The binder covered a sheet face of the bleomycin resistance protein from Alphaproteobacteria, a surface rich in aromatic side chains and bordered by loops and an asparagine-bearing helix. The structures and outcomes described here are unverified predictions from a model, not measurements.

Target sequence: MMGREMAKPVIEDAVAIVPVRHITRTMDFYADVLGFERRSVSEDNSFAIAVHGPAAIHFVSCDDDEALGATANNISIYLWVREVDELFGSLKPKLDMLPEGRVRPPFDQPYGMWEFHVKDPDGCLLFFGENCTED

The first baseline, a 94-residue minibinder: SVYELIAKALEEAIEKLLKEGKILKVLGVNASPLKLIKGEYQQIFILAVKVKDKNGKEINGYYPIKIVVDKDGNVKVIVPPYAPDEYLKEVPLQ

Structure prediction before any mutation:
């Protein structure tokens, strides 16, 4: 075997790790409402991974009310999306079933993004956005 | 590096908001992935903020900022055109 190249170190990705009250509830929401795929769930339900294409979000179970309150007040995730209108349209039947106040339909942000927003069951605010098209 | 340019621009934007009294407190900062789009680096930072309106009422919310670094290294900070307390009234969080 001629000269195996030493691999150059590369940091290939970074992912959010979000504390949640109930791993199963969170994974059901991300999969059934938001169209993520269940990548893994630990044997003891202490963590899980949801993926959507190249995007991944990690969840850890948490029973500390103060830590979970901080999630609801401080954690948000910006998801870069291609084709926001198509994605929103595909999710809309499920999104319409959520309690009032959980969804903001697509709108123009003043900083030049086309976005919609969804709150997850623990209050994490998800931004789904793409650059506005000029035409 | 582009990360250093963006971090400095974000720090300066937050510092300006605090010094001008437009926000009382930063509760958190959430960053989008860094994207390279048409030769420009772009990143969204969602500031979780506490602000005080004209009547002294405290309002919490999210104030997003977009930072763009062009191919020459020039940095542009794009903020909402309203002050944070005005922005939260115009784009209320649900």
């Amino acid at each position: 075997m001629m000269g195996r190249e030493m691999a150059k170190p590369v940091i290939e990705d970074a992912v959010a790790i979000v504390p949640v009250r109930h791993i199963t509830r969170t994974m059901d929401f991300y999969a059934d409402v938001l169209g993520f795929e269940r990548r893994s769930v630990s044997e003891d339900n202490s963590f899980a991974i949801a993926v959507h294409g190249p995007a991944a979000i990690h969840f850890v179970s948490c029973d500390d009310d103060e830590a979970l309150g901080a999630t609801a007040n401080n954690i948000s995730i910006y998801l870069w999306v291609r084709e926001v209108d198509e994605l929103f349209g595909s999710l809309k039947p499920k999104l319409d079933m959520l309690p009032e106040g959980r969804v903001r339909p697509p709108f123009d942000q003043p900083y030049g993004m086309w976005e919609f927003h969804v709150k997850d069951p623990d209050g994490c605010l998800l931004f789904f956005g793409e650059n506005c098209t000029e035409d | 590096s582009v990360y250093e340019l963006i971090a400095k621009a974000l720090e300066e934007a937050i510092e300006k908001l605090l010094k001008e009294g437009k926000i009382l407190k930063v509760l958190g900062v959430n960053a989008s992935p860094l994207k390279l789009i048409k030769g420009e680096y772009q990143q969204i930072f969602i500031l979780a903020v506490k602000v005080k309106d004209k009547n002294g009422k405290e309002i919490n919310g999210y104030y997003p900022i977009k930072i763009v670094v062009d191919k020459d290294g020039n940095v542009k900070v794009i903020v909402p055109p309203y002050a944070p307390d005005e922005y939260l009234k115009e784009v209320p969080l649900q």

## Round 1

P33->I, I46->E and A48->V changed binder residues that touched, respectively, target W80, the target's S76/Y78/F127 patch, and target N74. There was reason to expect far weaker binding. No reliable complex emerged. Burying glutamate against aromatic rings may have been costly, but that mutation was not isolated.

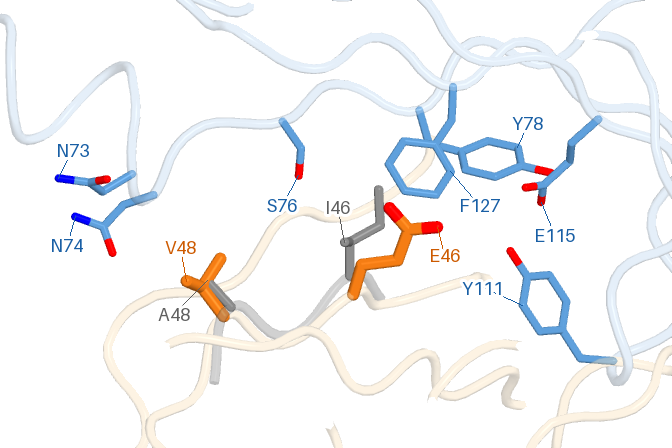
I46->E and A48->V overlaid on the baseline pose near target N74, Y78 and F127, with old side chains gray, new ones orange and target residues blue. Only one of the repeated predictions is pictured each time, with dashes for its possible hydrogen bonds; the description keeps to bonds found in a majority of the models.

## Round 2

N30->L replaced a first-strand asparagine that hydrogen-bonded to target S76 and the backbone of target N74. It likely made the binder far looser than the baseline. The variant had no dependable placement, plausibly because leucine, though similar in size, cannot form side-chain hydrogen bonds.

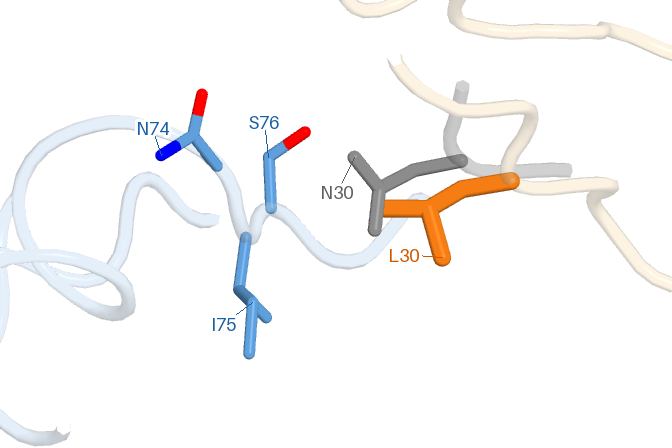
N30->L beside target N74, I75 and S76.

## Round 3

N30->G removed the same amide, Q42->V replaced a partner of target W80 and N131, and P92->W enlarged a residue that grazed target R104.

LOG variant=N30->G, Q42->V, P92->W outcome: binder likely far looser than the baseline.

The binding mode was unresolved, and lost hydrogen bonds were one possible cause.

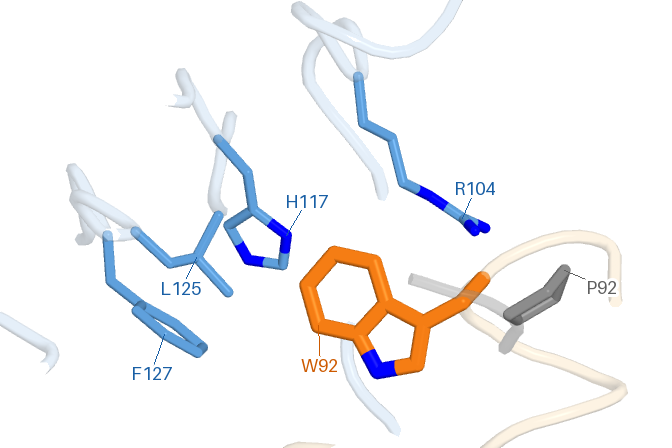
P92->W near target R104, H117 and L125.

## Round 4

N30->L came with P64->W and P80->M, at prolines that rested on target Y111 and P110, respectively. Given these mutations, the variant was expected to fall far short of the baseline in binding. It found no convincing pose, for which N30->L alone had sufficed earlier.

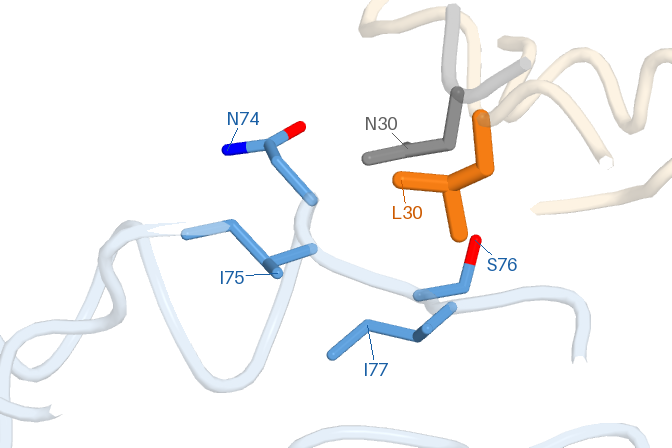
N30->L overlaid on the baseline pose near target N74 through I77.

## Round 5

I44->A shortened a third-strand residue nestled among target Y78, W80, Y111 and M113, while Y87->L replaced a partner of target Q109 and P110. There was reason to expect much weaker binding. The model could not place the variant reliably, perhaps reflecting a hollowed hydrophobic patch, a lost hydrogen bond to target Q109, or both.

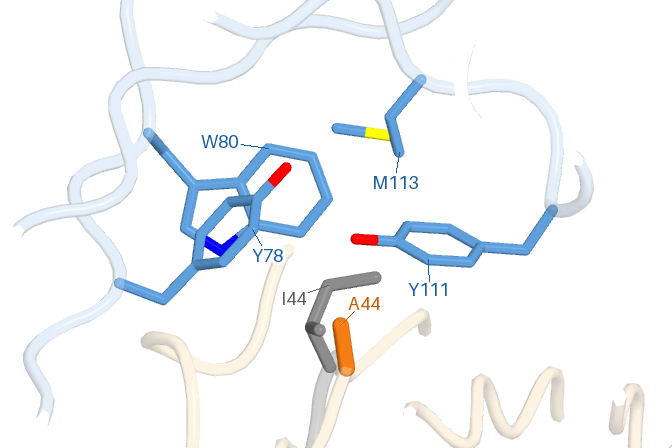
I44->A overlaid on the baseline pose among target Y78, W80, Y111 and M113.

## Round 6

I44->T put a smaller, hydroxyl-bearing side chain in that same patch. It likely made the binder much looser than the baseline, which was still the starting design. No trustworthy pose resulted, suggesting that the patch needed isoleucine's nonpolar bulk.

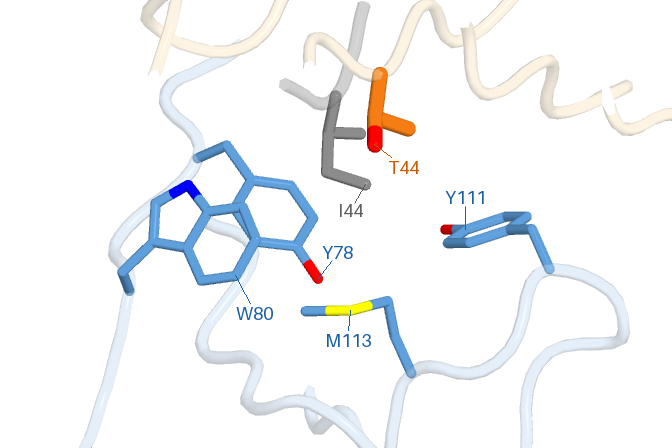
I44->T facing target Y78, W80, Y111 and M113.

## Round 7

P33->F, K66->W and Y87->N changed residues that contacted target W80, Y111/N131 and Q109/P110, respectively.

LOG variant=P33->F, K66->W, Y87->N outcome: binder likely far looser than the baseline.

Without a credible complex, the contacts could not explain the loss.

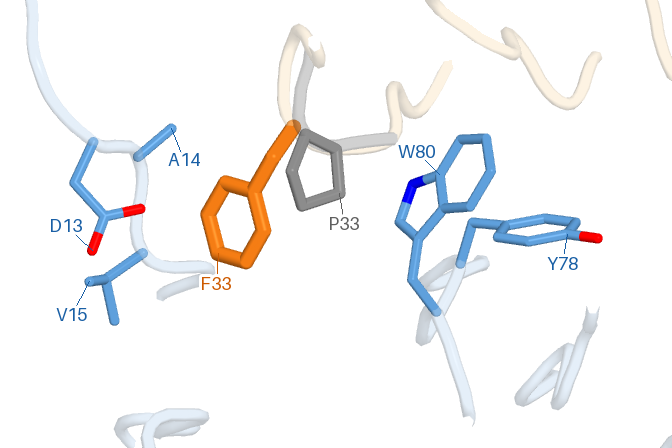
P33->F near target V15, Y78 and W80.

## Round 8

Y62->R replaced a fourth-strand tyrosine that bonded to the backbone of target N73 and lay against target S76 and L125. Given this mutation, the variant was expected to far surpass the baseline in binding, and it was carried forward.

Binder R62 hydrogen-bonded to target S76 and the backbones of target A72, I75 and G123, while still touching L125. Its guanidinium group probably suited this site by donating hydrogen bonds in several directions, which tyrosine's hydroxyl cannot do.

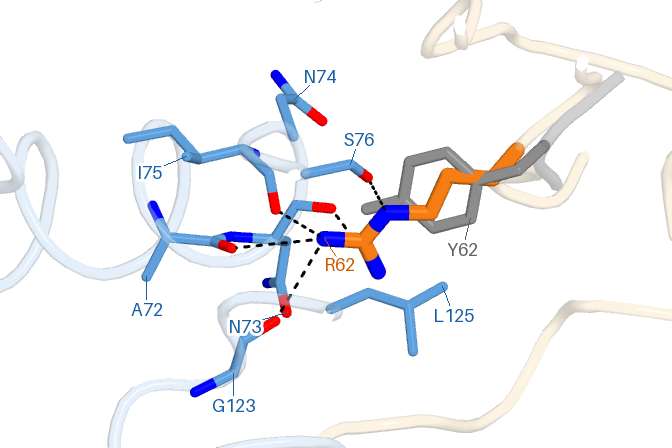
Y62->R among target A72, I75, S76, G123 and L125.

## Round 9

N30->Q lengthened the amide bonded to the backbone of target N74, and K35->V shortened a residue lying on target W80. There was reason to expect weaker binding. Binder V35 still touched the tryptophan, but Q30 only leaned on target S76, without the backbone bond. The extra methylene may have misplaced the amide.

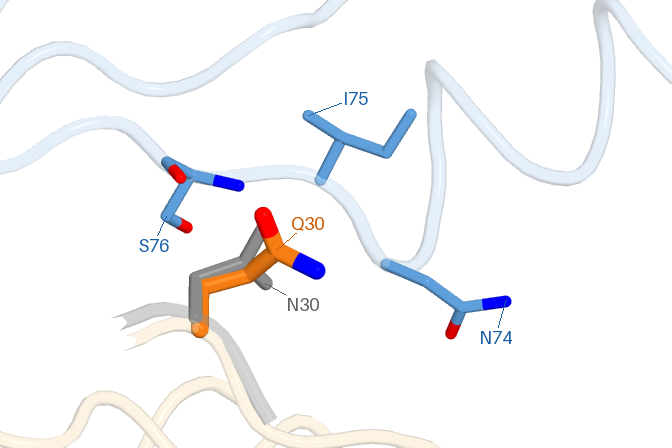
N30->Q beside target N74, I75 and S76.

## Round 10

G28->Q added a side chain at a first-strand position without steady contact, and P80->V changed a loop residue then resting on target Y111. The pair likely made the binder tighter, and this variant became the baseline.

Binder Q28 reached target N74, V80 touched target P110 and Y111, and L88 gained contact with target R102 and V103. Broader packing may have outweighed lost hydrogen bonds to target G123 and Q109.

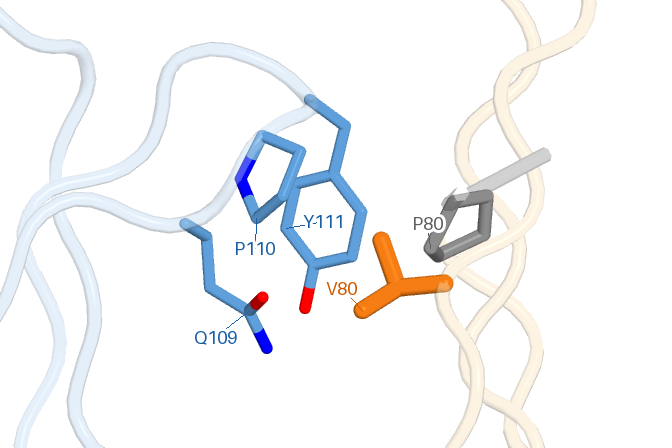
P80->V beside target Q109, P110 and Y111.

## Round 11

L34->E and P84->Y changed residues with no persistent contact, while V80->P restored proline against target P110 and Y111.

LOG variant=L34->E, V80->P, P84->Y outcome: binder likely tighter than the baseline.

All three were kept. Binder Y84 lay against target F107 and H117 and hydrogen-bonded to target Q109, using both ring and hydroxyl. Binder E34 stayed unengaged and P80 kept valine's partners, so the tyrosine was a plausible but unisolated cause.

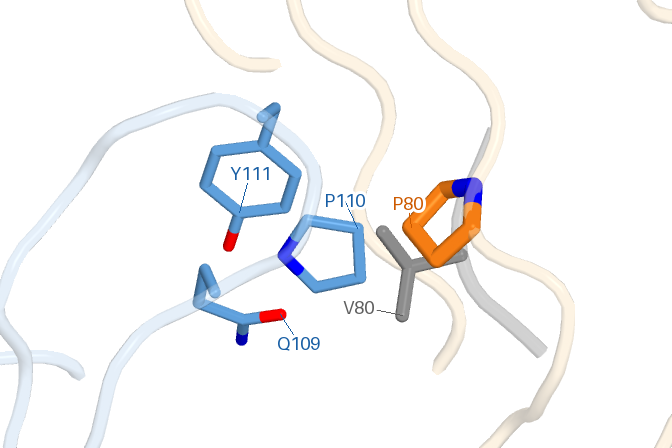
V80->P beside target Q109, P110 and Y111.

## Round 12

P33->Q changed a loop residue on target W80, and E90->L replaced a glutamate salt-bridged to target R104. Given both, the variant was expected to roughly equal the baseline in binding, and it was not kept. Binder Q33 retained the backbone hydrogen bond and L90 still touched the arginine. New hydrogen bonds elsewhere, to target Q109, H117 and R104, may have offset the missing salt bridge.

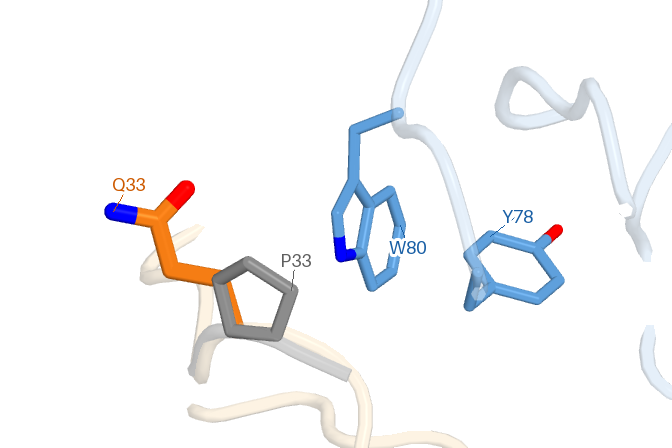
P33->Q near target Y78 and W80.

## Round 13

Q28->G removed a side chain touching target N74, and R62->K replaced the arginine bonded to the target backbone at N73, I75 and G123. There was reason to expect weaker binding. Binder G28 made no steady contact, and K62 missed target G123 and N74. Positive charge alone may not replace arginine's reach, though either mutation could have been responsible.

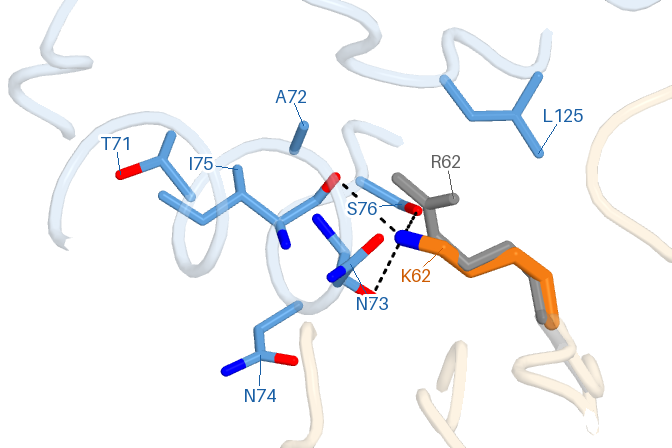
R62->K among target N73, I75, S76 and L125.

## Round 14

K66->R changed a lysine hydrogen-bonded to target N131 and the backbone of target Y111. L88->V shortened a leucine seated among target G101 through R104, H117, K119 and L125. Together they likely made the binder looser than the baseline. Binder R66 lost the bond to target N131, and V88 reached only target H117 and L125, suggesting an underfilled pocket.

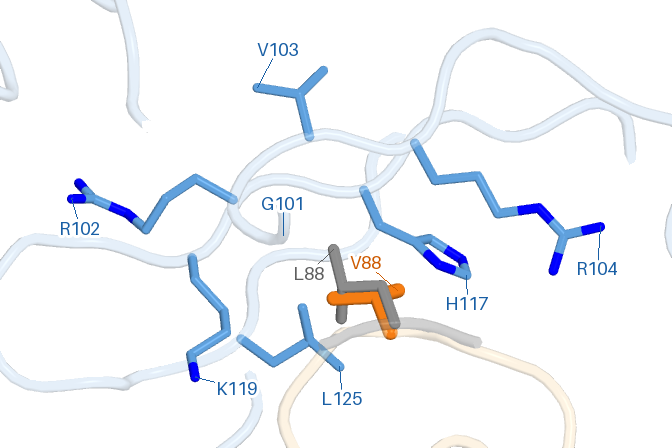
L88->V near target G101 through R104, H117 and L125.

## Round 15

P80->V alone revisited the contact with target P110 and Y111.

LOG variant=P80->V outcome: binder likely on par with the baseline.

Valine touched the same partners, and the baseline kept proline. Either compact nonpolar residue seemed adequate, hinting that the predicted gains in rounds 10 and 11 arose at other positions.

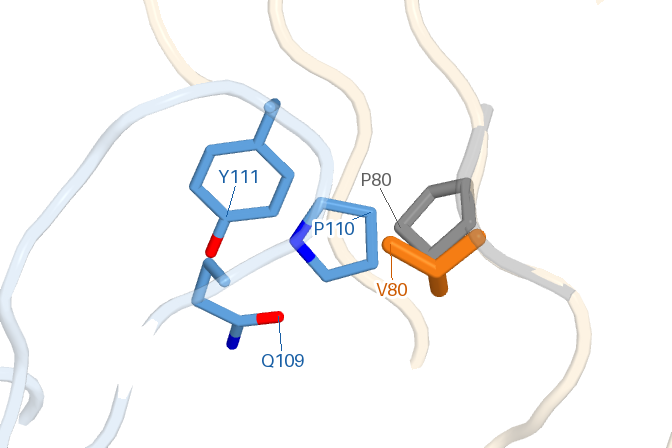
P80->V near target Q109, P110 and Y111.

## Round 16

K66->L replaced the lysine bonded to target Y111 and N131, and L88->M changed the leucine in the pocket beside target V103. Given these mutations, the variant was expected to fall short of the baseline in binding. Binder L66 preserved packing but lost its hydrogen bonds, while M88 no longer met target G101 or R104. Either loss could have mattered.

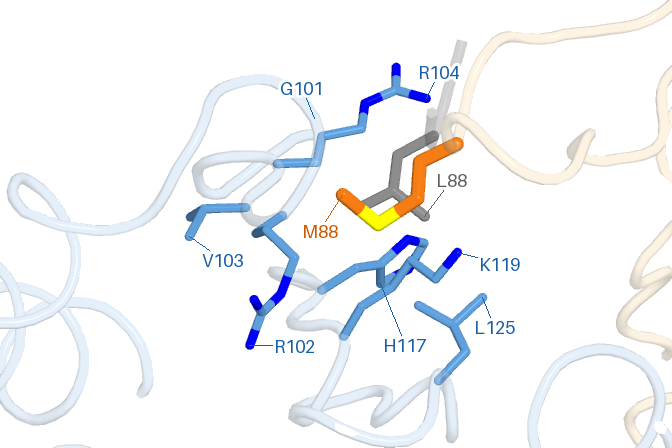
L88->M near target G101 through R104, K119 and L125.

## Round 17

I44->W enlarged the residue facing target Y78, W80 and M113, R62->N shortened the backbone-binding arginine, and E90->Q neutralized the partner of target R104. There was reason to expect far weaker binding. No reliable arrangement emerged; crowding at binder position 44 and lost reach at 62 were both plausible causes.

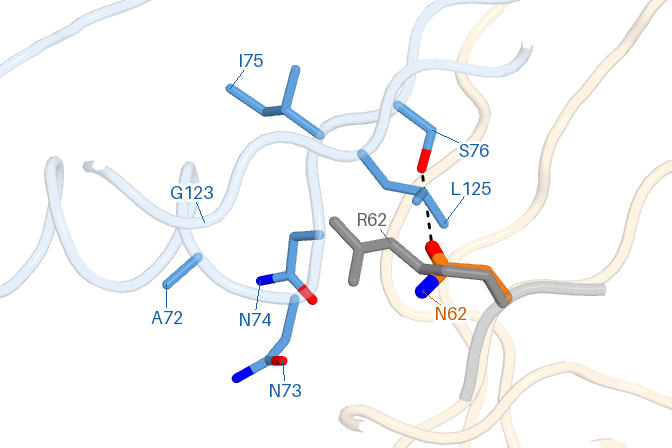
R62->N near target N73, I75, S76 and G123.

## The design and its interface

The best design came from round 11, carried G28->Q, L34->E, Y62->R and P84->Y, and was predicted to bind far better than the start.

Final sequence: SVYELIAKALEEAIEKLLKEGKILKVLQVNASPEKLIKGEYQQIFILAVKVKDKNGKEINGRYPIKIVVDKDGNVKVIVPPYAYDEYLKEVPLQ

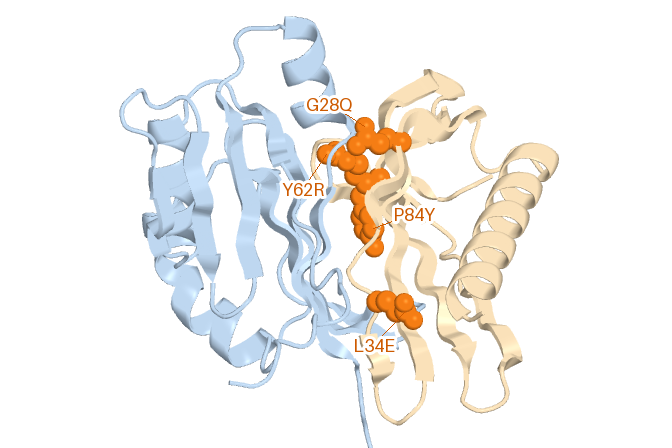
The final complex, with the target pale blue, the binder pale orange and side chains that differ from the start as orange spheres.

The predictions favored well-fitted nonpolar packing on the target's sheet and hydrogen bonds to its exposed backbone. Single mutations gave the clearest support to three binder residues: arginine at 62 for the backbone around target I75 and G123, asparagine at 30 beside target S76, and isoleucine at 44 against target Y78, W80 and M113.

Combined mutations more tentatively favored glutamine at 28 on target N74, lysine at 66 reaching target N131, tyrosine at 84 against target F107 and H117, and leucine at 88 filling the pocket by target V103. Binder position 80 accepted proline or valine, and E34 had no evident interface role.

The predictions argued against removing or lengthening the amide at binder position 30 and against a small polar residue at 44. Less directly, they disfavored tryptophan at 44, charge at 46, and shorter side chains at 62 and 88.